# Editing a nanobody against beta-soluble NSF attachment protein

Our target is beta-soluble NSF attachment protein.

Target sequence: MDNSGKEKEAIQLMADADKKVKTSGSFLGGMFGGPHKVEEACEMYCRAANMFKMAKNWNAAGNAFCQAARIHMQLQNKHDSATSFIDAGNAFKKADPSEAIKCLNAAVDIYTDMVRQTCVCVSTRHACGCTCV

Starting nanobody: QVQLQESGGGLEQPGGSLRLSCATSGVNFIIYFRGWYRQAPGKQRELVATFLEDDIIIYADFVEGRFTISRDNAKNTVYLQMNGLRPEDTAVYYCHAVLRHLSSYRSRDYWGQGTQVTVSS

Here is the predicted structure of the unmutated complex.
């Protein structure tokens, strides 16, 4: 009941957020074409992600944070996009480590683009590498 | 409120070393990025090194293994150990963080006052 109810509510919230994005036009077709609706959708995706986490549906939580990250990118909110990908990666770590790595790499890519670096080196406890943009 | 306080800058000779510290004050936030930027006169501010959370470290290419970022979570402090200093490392070094308050779904940038590092030629 508790986990099933949370999961059903989160699924509905995801669907409602998706609808808000679609009704705002093709991701900000105009200057104010739907920034309020799109920002509300991002908030709804984050709420859904937290509900999925409570239900221990880690993949769904990660996917919800990825949707928020994509919306933030299209709003040109690169900070919020990078941090949403980090939240997605942390959720995926509990269920799908390869997807977690993809999300964290996306966050690194957004951050390095934001700081206008041509090459950066990434070091973890297990790996070290450099990339050029 | 969140505050970042740098220390450890100064004058050094080429090949020398300095250790920068940045203490973070404040509560109820999630840390996404915390590290160091630098800005030389007439140049754009540029990344030196940052943590992405606790385990991922990003270094700018020019660091070339000379600088090491580390942290002490008990003191809420991040450090930059700078070895093999060169005259081109002369700049103001800024502590930087991207944080989200627990009551918010949005993150924000925070910057320290900066600490001067000068490497004589």
């Amino acid at each position: 009941m508790d986990n099933s109810g949370k999961e059903k509510e989160a699924i509905q919230l995801m669907a409602d957020a998706d609808k808000k994005v679609k009704t705002s036009g093709s991701f900000l077709g105009g200057m104010f074409g739907g920034p309020h609706k799109v920002e509300e959708a991002c908030e709804m995706y984050c709420r859904a992600a937290n509900m999925f986490k409570m239900a221990k549906n880690w993949n769904a939580a990660g996917n919800a944070f990825c949707q928020a990250a994509r919306i933030h990118m299209q709003l040109q909110n690169k900070h919020d996009s990078a941090t949403s990908f980090i939240d997605a990666g942390n959720a995926f770590k509990k269920a799908d480590p390869s997807e977690a790595i993809k999300c964290l790499n996306a966050a690194v890519d957004i951050y390095t683009d934001m700081v206008r670096q041509t090459c950066v080196c990434v070091s973890t406890r297990h790996a070290c590498g450099c990339t050029c943009v | 409120q969140v505050q970042l306080q740098e220390s450890g800058g100064g004058l050094e000779q080429p090949g020398g070393s300095l250790r920068l510290s940045c203490a973070t004050s404040g509560v109820n936030f999630i840390i996404y990025f915390r590290g160091w930027y630098r800005q030389a006169p007439g140049k754009q501010r540029e990344l030196v090194a940052t943590f992405l959370e606790d385990d991922i470290i990003i270094y700018a290419d020019f660091v070339e293994g000379r600088f090491t970022i580390s942290r002490d979570n008990a003191k809420n402090t991040v450090y930059l150990q700078m070895n093999g200093l060169r005259p081109e490392d002369t700049a103001v070094y800024y502590c930087h963080a991207v944080l989200r308050h627990l009551s918010s779904y949005r993150s924000r940038d925070y910057w320290g006052q900066g600490t001067q590092v000068t490497v004589s030629s």

All the structures and binding effects here are computed, and it would take experiments to confirm them.

## The CDR2 salt bridge and the CDR1 aromatics

We begin with Asp55→Ile, numbering sequentially along each chain. The binder's Asp55, in CDR2, forms a salt bridge with the target's Arg125. All told, this variant is predicted to bind much more weakly than the starting design, which remains our baseline. It has no reliable modelled pose, plausibly because isoleucine offers the arginine no opposite charge.

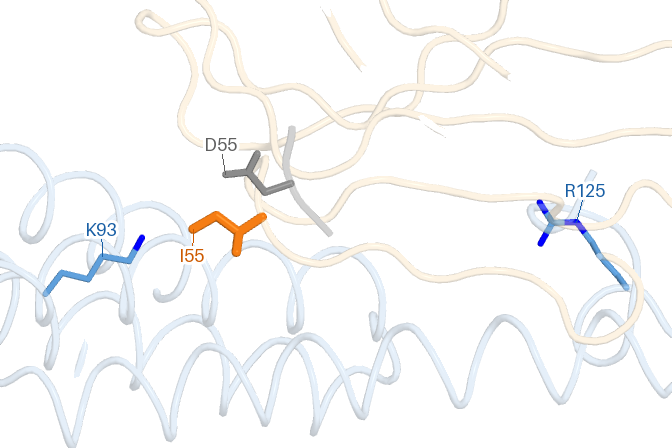
Asp55→Ile, with the old side chain in gray, the new one in orange, and the target's Lys93 and Arg125 in blue. Each close-up shows one of several predicted models, with close polar atoms joined by dashes; the discussion ignores those that don't recur across predictions.

Next comes Tyr32→Phe in CDR1. The tyrosine rests against the target's Thr83, Ile86 and Asp87, and hydrogen-bonds to that aspartate. The predicted binding outlook is strongly negative. No convincing complex emerges, and since only a hydroxyl is removed, we can infer that its hydrogen bond matters.

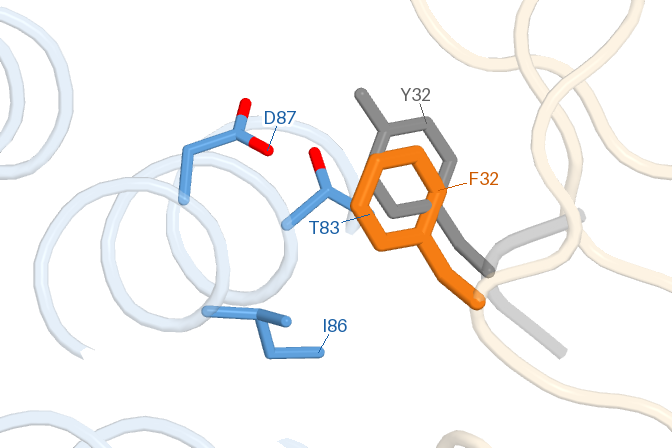
Tyr32→Phe beside the target's Thr83, Ile86 and Asp87.

Next door, Phe33→Gly edits a residue lying against the target's Ile86 and Tyr111. Built from the baseline, this variant is predicted to be by far the weaker binder, and its placement is uncertain. Glycine probably leaves a hydrophobic gap and may also loosen the loop.

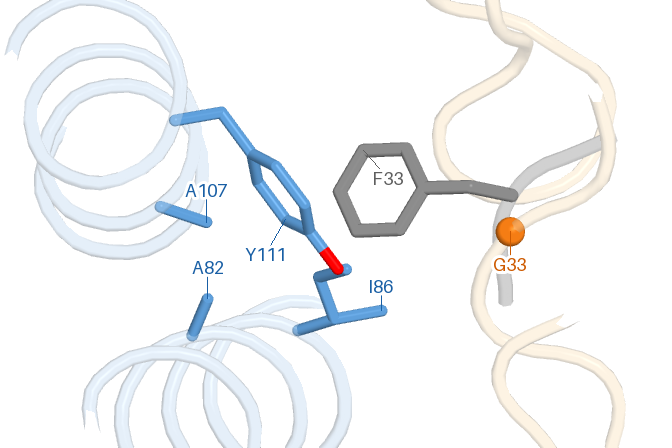
Phe33→Gly with the target's Ala82, Ile86, Ala107 and Tyr111.

## Polar contacts in CDR3 and CDR2

Now consider Asp109→Glu in CDR3, where the aspartate touches and hydrogen-bonds to the target's His79. For this edit, computed binding is much higher, and the variant becomes our baseline. Glutamate makes the same kinds of contact, while the binder's Leu47 loses its packing against the target's Gln117. The longer side chain may reach the histidine more comfortably, but the contacts alone do not explain the gain.

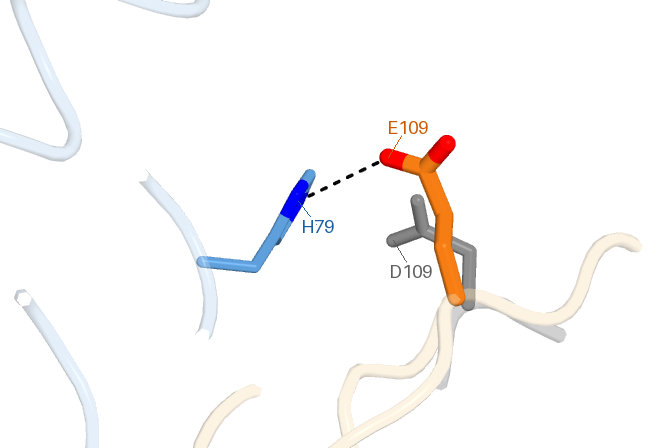
Asp109→Glu next to the target's His79.

What about the same substitution in CDR2, Asp55→Glu, at the salt bridge with the target's Arg125? Introducing it is expected to lower binding sharply. The charge is preserved, yet the variant cannot be placed with confidence. Taken with the isoleucine result, this suggests that the site depends on aspartate's short reach as well as its charge.

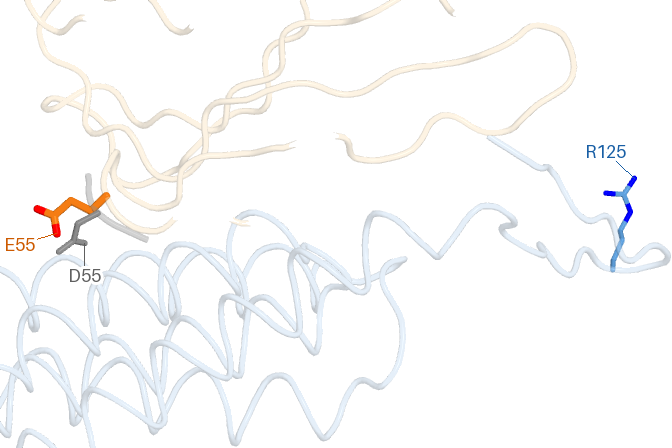
Asp55→Glu with the target's Arg125.

Back in CDR3, we have Arg106→His. In the baseline, this arginine makes salt bridges with the target's Glu39 and Asp80 and leans on the latter. Probably, the edit leaves predicted binding about as tight, and we keep arginine. Histidine touches and hydrogen-bonds to the target's Asp80. Elsewhere, the binder's Leu47 and Tyr105 pick up the target's Gln117 and Arg47, respectively. Together, these contacts may offset the lost bridges.

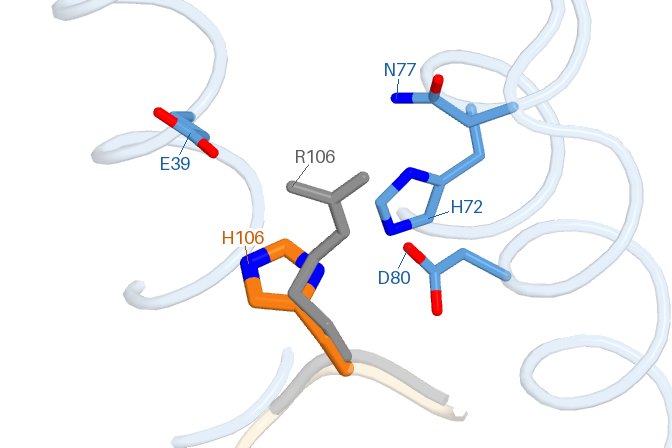
Arg106→His among the target's Glu39, His72, Asn77 and Asp80.

One residue along is Ser107→Ile. The serine hydrogen-bonds to the target's Asp80 through both backbone and side chain. All told, the variant is expected to bind far more weakly. We have no trustworthy pose to inspect, but a branched hydrocarbon cannot replace the hydroxyl's bond and may crowd the backbone.

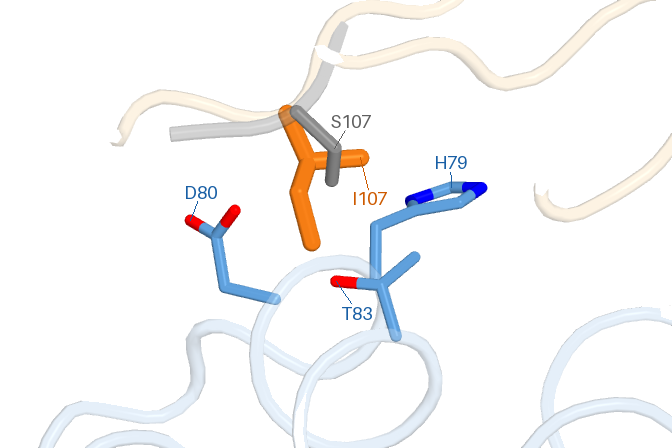
Ser107→Ile, overlaid on the baseline pose, with the target's His79, Asp80 and Thr83.

Ser107→Lys replaces the same serine, this time putting a positive charge near the target's Asp80. The computed outlook for binding is again strongly negative, with no dependable pose. Opposite charge is apparently no substitute for a small side chain that hydrogen-bonds at close range.

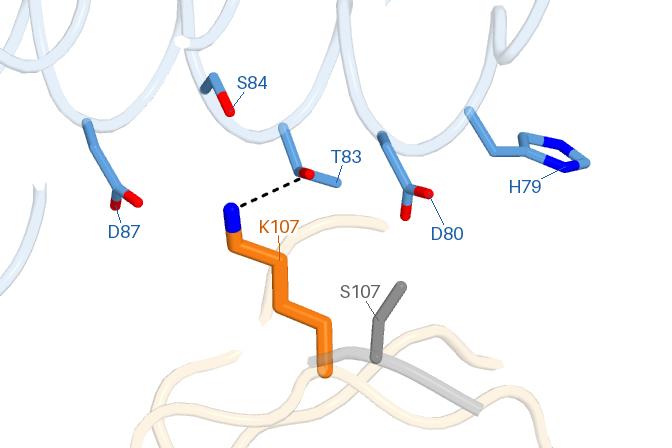
Ser107→Lys with the target's His79, Asp80, Thr83, Ser84 and Asp87.

## Packing against the target's helices and strand

Val98→Ile adds a carbon to a CDR3 side chain that sits against the target's His79. Set beside the baseline, this variant is predicted to be the stronger binder, so we carry it forward. Isoleucine keeps that contact and also reaches the target's Tyr111, probably filling a little space between these two helical residues.

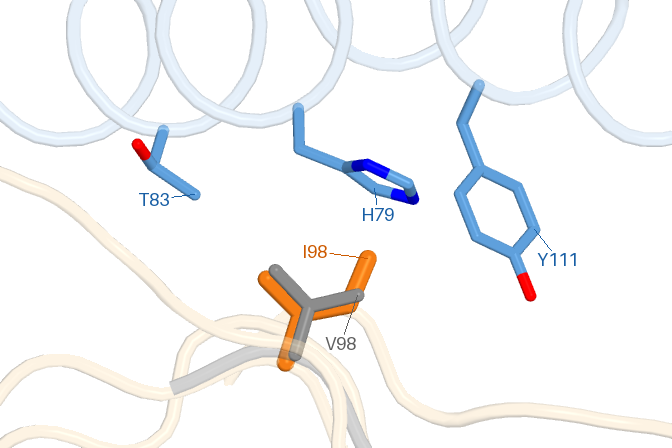
Val98→Ile with the target's His79, Thr83 and Tyr111.

Now take Tyr59→Phe in CDR2. This residue hydrogen-bonds, backbone to backbone, with Cys121 on a target strand. For this edit, modelled binding is higher, and it joins the baseline. Phenylalanine keeps the bond and settles against the target's Cys121 and Cys128, whose fairly nonpolar surfaces may prefer a ring without a hydroxyl.

Other shifts could contribute. The binder's Phe33 gains the target's Ala82, the binder's Ile58 trades the target's Val120 for Val108, and the binder's Asp61 loses a backbone bond to the target's Cys119.

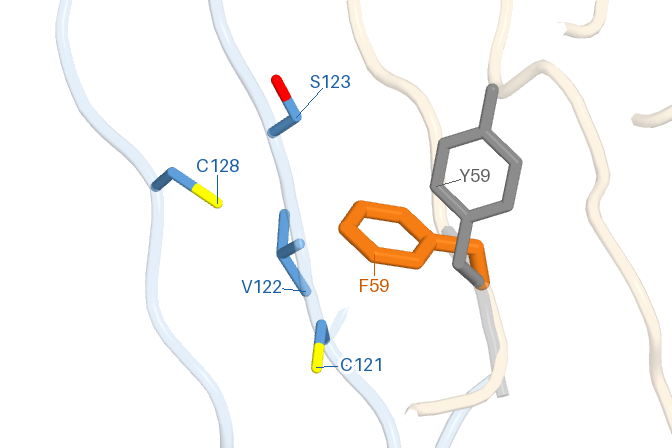
Tyr59→Phe alongside the target's Cys121, Val122, Ser123 and Cys128.

Ile98→Ser puts a small polar residue where isoleucine spans the target's His79 and Tyr111. Introducing it is predicted to lower binding greatly. Serine still touches the histidine and even hydrogen-bonds to it, but no longer reaches the tyrosine. The binder's Leu47 and Ser107 also lose their backbone bonds to the target's Gln117 and Asp80, respectively. Across serine, valine and isoleucine, nonpolar bulk seems to be what counts.

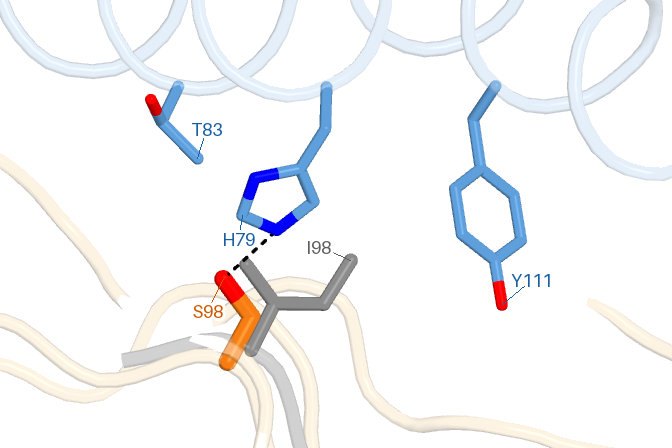
Ile98→Ser with the target's His79, Thr83 and Tyr111.

Glu53→Thr shortens a CDR2 residue that contacts the target's Ile86 and hydrogen-bonds to its Asn90. By the computed estimate, the nanobody probably binds about as tightly, and glutamate stays. Threonine only grazes the target's Ile86 and Leu104, and the binder's Ser107 loses a hydrogen bond to the target's Thr83. Glutamate's contacts seem to add little on balance.

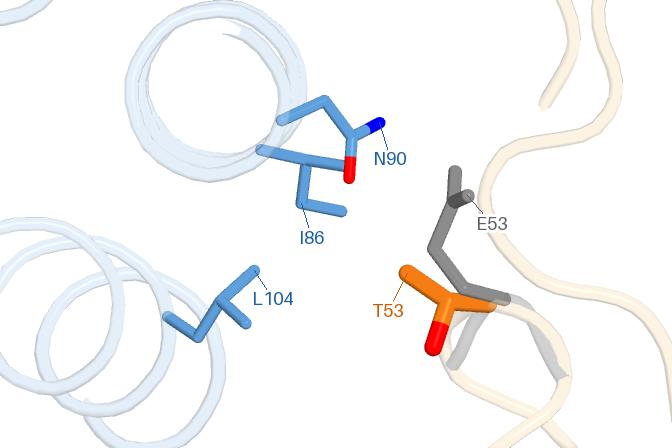
Glu53→Thr near the target's Ile86, Asn90 and Leu104.

We return to CDR3 for Ser107→Tyr. In the current baseline, serine bonds to the target's Asp80 and also touches and bonds to its Thr83. All told, the variant binds more weakly in the prediction. The ring lies against the target's His79, Asp80 and Thr83, but the hydrogen bonds are gone, and the binder's Phe33, Ile98 and Tyr105 each lose some packing. As with isoleucine and lysine, a larger residue appears unable to reproduce serine's close polar fit.

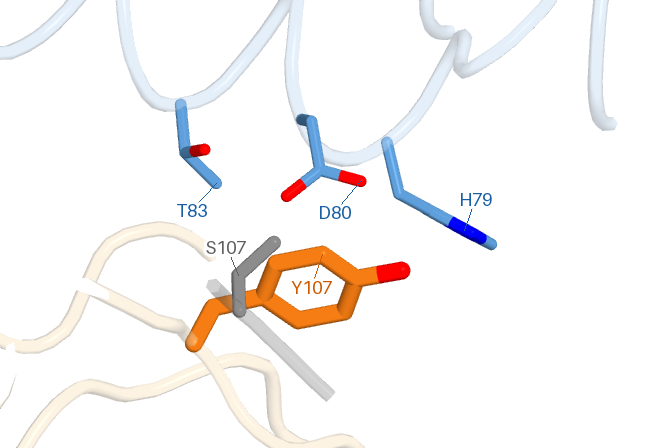
Ser107→Tyr with the target's His79, Asp80 and Thr83.

## The hydrophobic side of CDR2

Ile58→Thr edits a side chain nestled against the target's Val108 and Tyr111. Compared with the baseline, this variant is modelled as a much weaker binder. Threonine finds no consistent partner, and the nanobody shifts on the target. New contacts appear elsewhere, but the binder's Phe33 loses the target's Ala82, Ile86 and Tyr111. Isoleucine therefore seems to help seat the whole hydrophobic face.

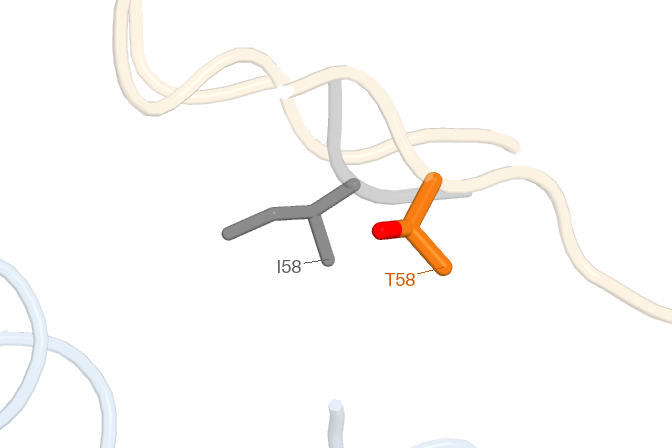
Ile58→Thr, with the baseline binder overlaid on the variant's pose.

Ile56→Arg changes a nearby residue that rests on the target's Leu104 and Val108. For this edit, predicted binding is far lower, and no clear pose results. A long, charged side chain probably suits this nonpolar patch poorly, and the target's nearby Arg125 may repel it.

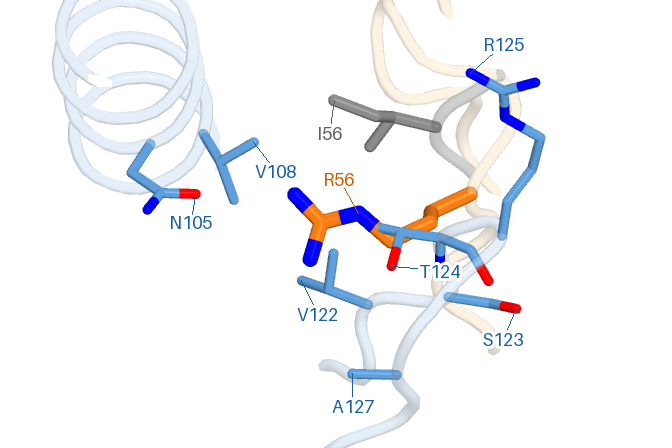
Ile56→Arg, overlaid on the baseline pose, with target residues including Asn105, Val108, Thr124 and Arg125.

## The whole interface

The best design carries Asp109→Glu, Val98→Ile and Tyr59→Phe. Its interface is modelled with confidence, and it is predicted to bind far better than the starting nanobody.

Final sequence: QVQLQESGGGLEQPGGSLRLSCATSGVNFIIYFRGWYRQAPGKQRELVATFLEDDIIIFADFVEGRFTISRDNAKNTVYLQMNGLRPEDTAVYYCHAILRHLSSYRSREYWGQGTQVTVSS

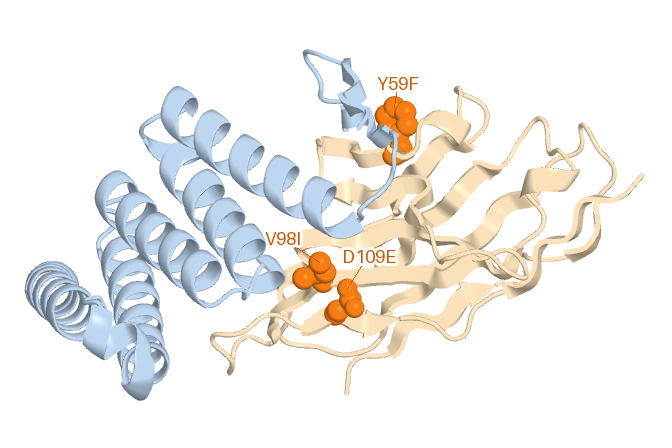
The final complex, with the target in pale blue, the binder in pale orange, and the side chains changed from the start as orange spheres.

So what does this target want? The predictions favor nonpolar cover for its Ile86, Leu104, Val108 and Tyr111, supplied by the binder's Phe33, Ile56, Ile58 and Ile98. Along the target's strand, they favor phenylalanine at binder position 59, with the backbone pairing preserved.

They also favor polar partners of the right length: the binder's Tyr32 for the target's Asp87, Asp55 for its Arg125, Ser107 for its Asp80, and Glu109 for its His79. Aspartate and glutamate are not interchangeable here. Binder positions 53 and 106 look more forgiving, though each is tested with just one substitute.

On the same evidence, avoid shrinking the binder's hydrophobic anchors or making them polar, removing the Tyr32 hydroxyl, changing the length or charge of Asp55, and enlarging Ser107.